Side-chain swaps in a minibinder against a gamma carbonic anhydrase family protein

The target was a bacterial protein of the gamma carbonic anhydrase family. Its binding site combined hydrophobic side chains on strands and loops with a few charged residues and a neighboring helical stretch.

Target sequence: MESDHSINQRLEKYLKQEPTIGEGVYIARSAVVFGAVTLGKQSSVWYNAVLRGDIHEIVVGEGTNIQDNAVLHIADDFGCYIGDYVTVGHSAVVHACRVGDETLVGMGATILDGALVGNQCIIGANALVKQGQEIADGSMAVGSPARVIRKLTDEERAGLKDWATKYVKNAAYCLKHGINVGGPLPTS

Starting minibinder, 68 residues: SNLNEAEYIEAMGELFSLYLEYMKAKKKGKENSEDIQKQMDFFVEQFGLKSKEELIEFMESQFGLEDQ

All structures and binding effects here were computed, not measured. Each variant was built from and compared with the best design so far, called the reference. Swaps were always in the binder, and residues numbered above 68 belong to the target.

1. Gln68Val changed the binder's last residue, in a tail loop, where glutamine lay against target Trp163. Predicted binding improved, and the variant became the reference. Valine settled against Thr87 and Leu104, probably because a compact nonpolar side chain suited that patch better than a flexible amide.

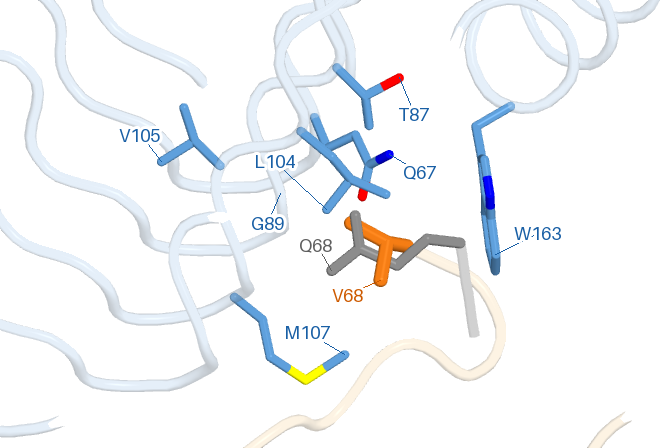
Gln68Val, with the old side chain in gray, the new one in orange and target residues, including Thr87, Leu104 and Trp163, in blue. Each close-up shows one of several predicted models, with close polar atoms joined by dashes; the discussion ignores those that don't recur across predictions.

2. Gly13Met+Glu66Trp altered a helix 1 glycine whose backbone hydrogen-bonded to target Arg150, and a tail residue with no steady contact. The variant was predicted to bind far less avidly than the reference and was dropped. No reliable pose emerged. Methionine may have crowded the close approach to Arg150, though the tryptophan could also have been responsible.

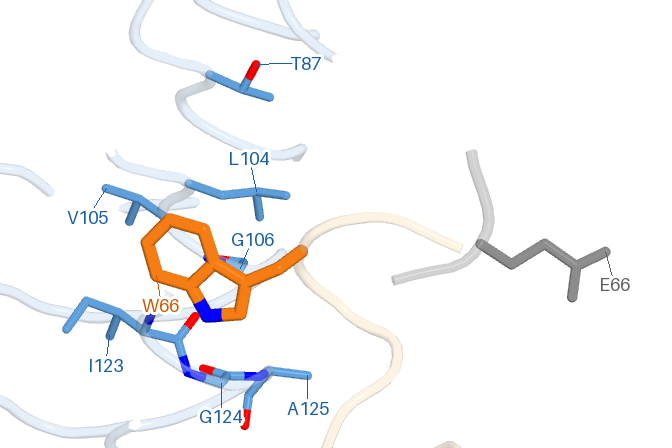
Glu66Trp, laid onto the earlier design's pose, near target Thr87, Leu104 and Ala125.

3. Leu20Arg replaced a helix 1 leucine that rested on target Glu156. The modelled hold became much looser, so leucine stayed. The binder could not be placed with confidence. Arginine beside glutamate might suggest a salt bridge, but nonpolar packing along the glutamate's carbon chain may have mattered more.

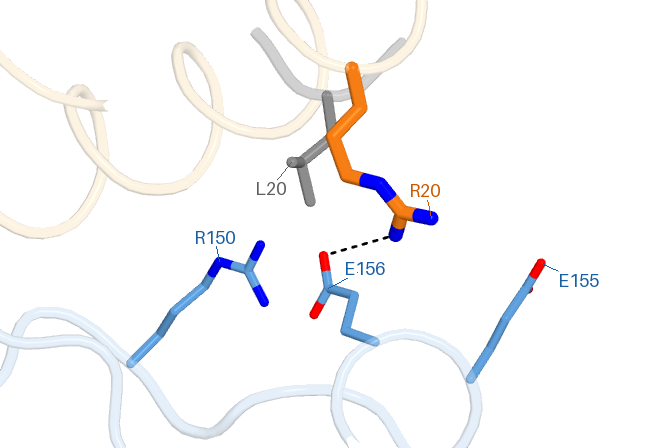
Leu20Arg beside target Arg150, Glu155 and Glu156.

4. Ile9Tyr+Leu65Phe changed a helix 1 residue touching target Arg147 and Ile149, and a tail residue touching Leu104 and Trp163. The pair was predicted to be strongly affinity-lowering and was discarded. Both rings kept those partners, and Phe65 added Ile122. Binder Glu66 gained a hydrogen bond to His90 while Asp67 lost its own, and Val68 traded Leu104 for Tyr167. The extra bulk may have displaced the tail, although neither swap was isolated.

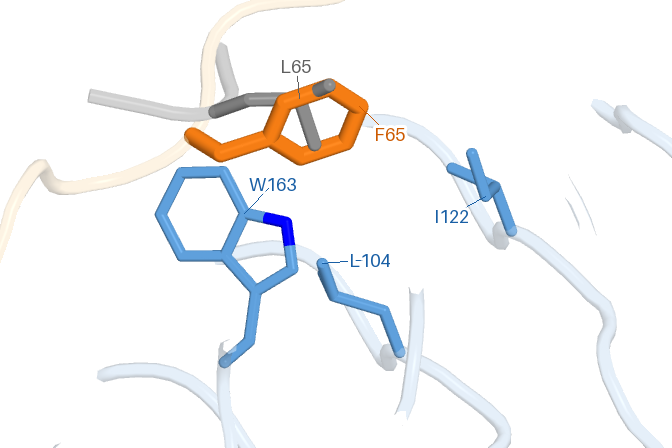
Leu65Phe among target Leu104, Ile122 and Trp163.

5. Ser17Gln lengthened a helix 1 residue that hydrogen-bonded to target Arg150. Computed binding fell sharply, and serine was retained. There was no dependable pose to inspect. Glutamine can also hydrogen-bond, so the short reach of serine was probably what fitted here.

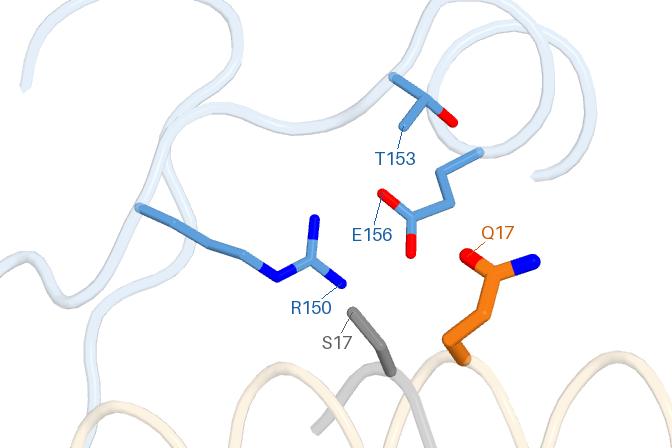
Ser17Gln near target Arg150, Thr153 and Glu156.

6. Ile9Tyr+Gly64Trp replaced the isoleucine on target Arg147 and Ile149, plus a loop glycine that grazed Met107 and Ala125. The variant was expected to bind much less avidly, leaving the reference in place. Trp64 leaned on Met107, but Tyr9 lost Ile149, and binder Asp67 lost its backbone hydrogen bond to His90. Either a poorly fitting tyrosine or the loss of glycine's backbone freedom could account for this.

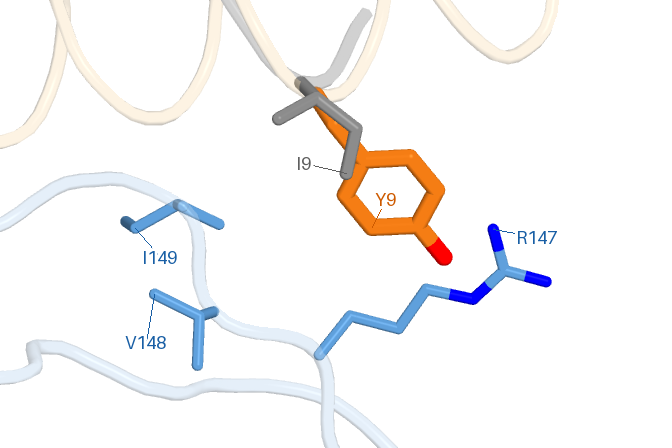
Ile9Tyr alongside target Arg147, Val148 and Ile149.

7. Phe63Val shrank a helix 3 residue nestled against target Met140, Val142 and Ile149. The predicted grip was far looser, and phenylalanine stayed. No convincing bound arrangement was found. Valine was probably too short to cover this hydrophobic strand surface, and it also sits less comfortably in helices.

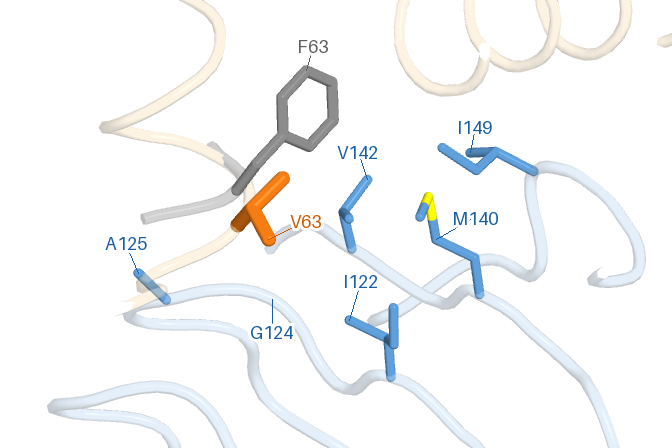
Phe63Val facing target Met140, Val142 and Ile149.

8. Ser17Ile+Leu65Phe changed the serine bonded to target Arg150 and the leucine on Leu104 and Trp163. The combination was computed to lower affinity greatly and was set aside. Its pose was uncertain. Isoleucine cannot form serine's side-chain hydrogen bond, and phenylalanine may have crowded the tail, but their effects could not be separated.

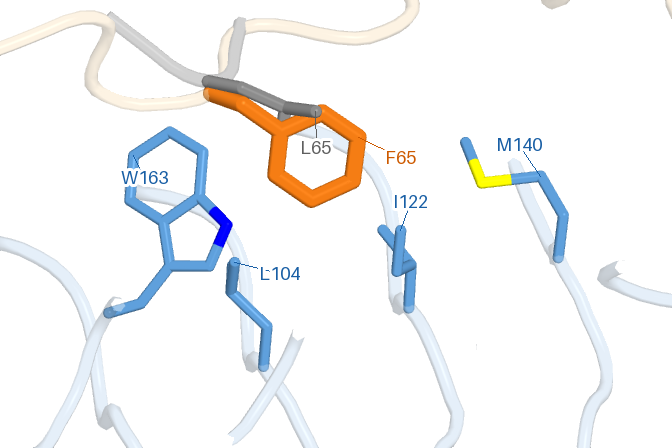
Leu65Phe, laid onto the earlier design's pose, with target Leu104, Ile122, Met140 and Trp163.

9. Glu21Leu+Glu60Asp swapped a helix 1 glutamate with no steady target contact and a helix 3 glutamate that only brushed Ala125. Predicted binding improved, and both swaps entered the reference. Leu21 still had no regular partner and Asp60 still only brushed Ala125, so the contacts did not explain the gain.

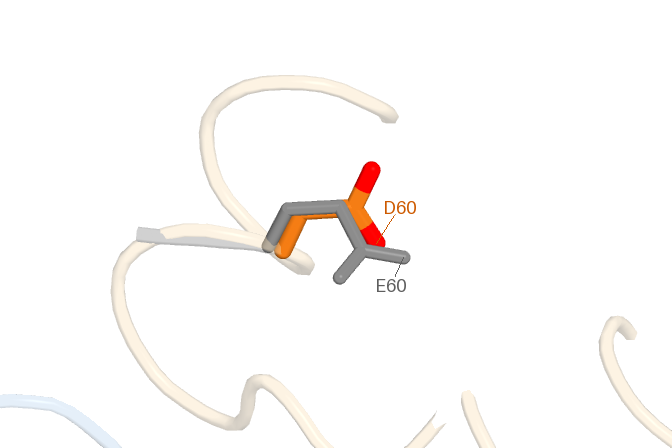
Glu60Asp, with no target residue close enough to be drawn.

10. Met12Trp enlarged a helix 1 residue lying on target Ile149. The variant was predicted to bind far less avidly than the reference and was not kept. It had no trustworthy pose. A rigid indole probably could not fit where flexible methionine had.

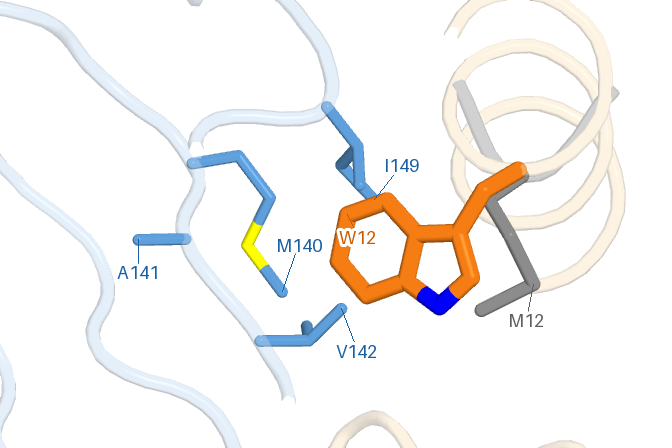
Met12Trp, laid onto the earlier design's pose, near target Met140, Val142 and Ile149.

11. Leu65Val shortened the tail leucine, which by then touched target Leu104, Ile122 and Trp163. The computed hold loosened greatly, so leucine remained. Valine kept Leu104 and Trp163 but missed Ile122. Binder Asp67 gained contact with Tyr167 but lost its His90 hydrogen bond, and Val68 came off Leu104 and Trp163. Leucine's reach apparently helped seat the whole tail.

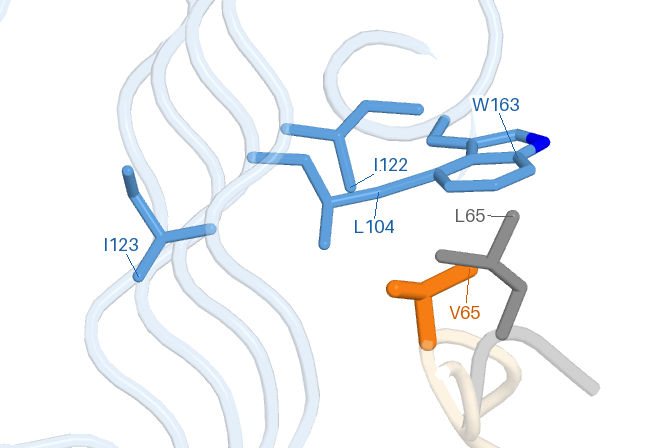
Leu65Val among target Leu104, Ile122 and Trp163.

12. Tyr8Glu put an acid on helix 1 where tyrosine had skimmed target Arg147. The swap was predicted to be roughly affinity-preserving, and the reference stood. Glutamate likewise only skimmed Arg147, suggesting that the position was too peripheral for an opposite charge to help.

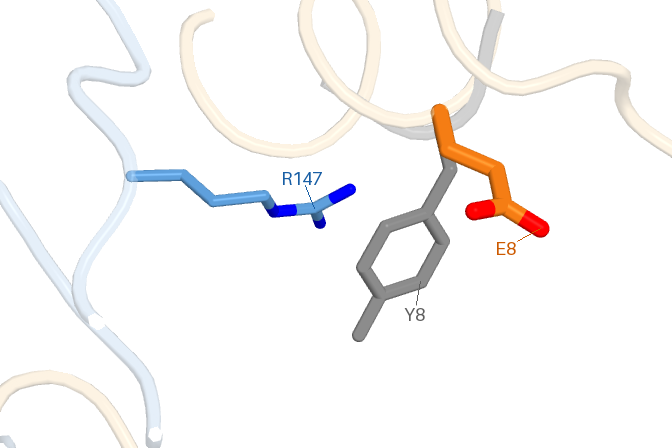
Tyr8Glu beside target Arg147.

13. Gln62Asp+Phe63Trp changed two helix 3 neighbors, the first sharing a backbone hydrogen bond with target Ala125 and the second covering Met140, Val142 and Ile149. Modelled binding dropped steeply, and neither swap was kept. No pose was reliable. Tryptophan may have been too large, or aspartate may have unsettled the helix and its backbone pairing.

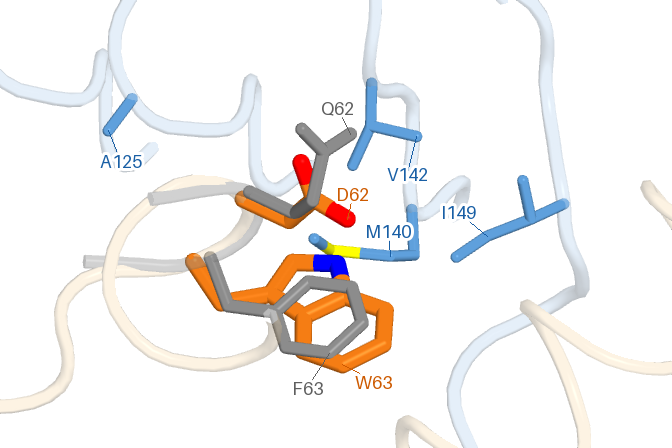
Gln62Asp+Phe63Trp, laid onto the earlier design's pose, with target Ala125, Met140, Val142 and Ile149.

14. Met23Leu+Asp67Gly replaced a helix 1 methionine that grazed target Trp163, and a tail aspartate that touched Met107 and hydrogen-bonded to His90 through its backbone. The variant was expected to bind more avidly and became the reference. Leu23 made no steady contact, while Gly67 gave up Met107 but kept the His90 bond, which needed no side chain. Glycine may have eased the tail's geometry, though neither swap could be credited alone.

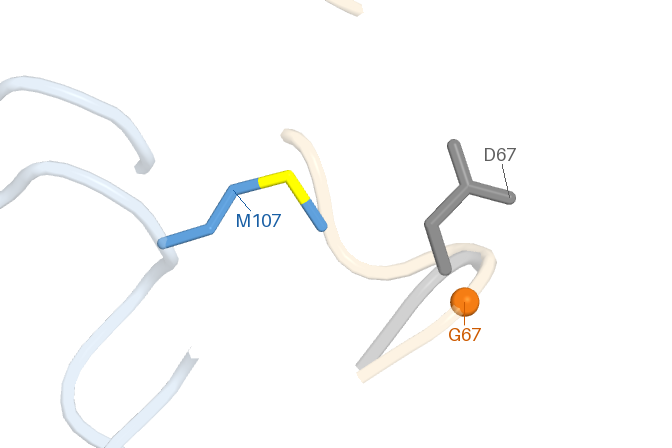
Asp67Gly near target Met107.

15. Phe63Val was applied to this reference, in which the phenylalanine covered target Met140, Val142 and Ile149 and also shared a backbone hydrogen bond with Ala125. The predicted hold was much looser, and the swap was rejected. As in variant 7, no confident placement emerged, supporting the idea that the ring anchored the interface.

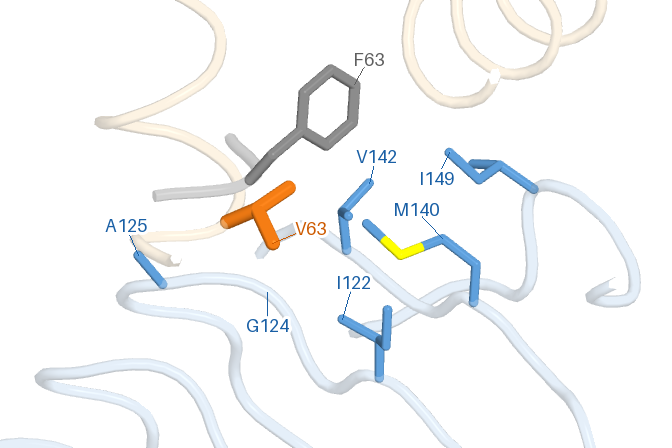
Phe63Val with target Ala125, Met140, Val142 and Ile149.

The best design overall was variant 14, carrying Glu21Leu+Met23Leu+Glu60Asp+Asp67Gly+Gln68Val. It was predicted to bind far better than the start, with a confidently modelled interface.

Final sequence: SNLNEAEYIEAMGELFSLYLLYLKAKKKGKENSEDIQKQMDFFVEQFGLKSKEELIEFMDSQFGLEGV

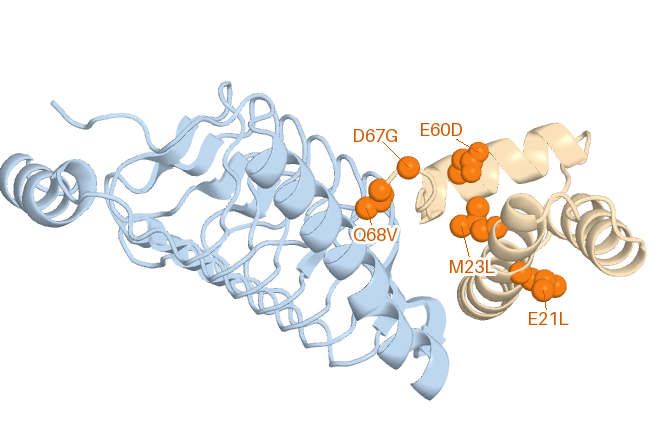
The whole final complex, with the target in pale blue, the binder in pale orange and side chains that differ from the start as orange spheres.

For this target, the predictions favored closely fitted hydrophobic side chains on the strand surface. Binder Phe63 covered Met140, Val142 and Ile149, with Ile9 and Met12 also meeting Ile149. Binder Phe16, never swapped, lay on Ile122, Met140 and Arg150, and Leu20 supplied nonpolar packing against Glu156. Small binder residues, Gly13 and Ser17, hydrogen-bonded to Arg150, while Glu5 formed an untested salt bridge with Arg147 and the backbones of Gln62 and Phe63 paired with Ala125.

In the binder's tail, the predictions favored leucine at 65 to span target Leu104, Ile122 and Trp163, a backbone at 67 able to reach His90, and a small nonpolar residue at 68. They argued against shrinking 63 or 65 to valine, enlarging 12 or 17, and placing arginine at 20. Added bulk at 9, 13, 63, 64, 65 and 66 also fared poorly, though only in paired swaps. The predicted gains came from the tail and from positions with little target contact, with the central contacts left intact.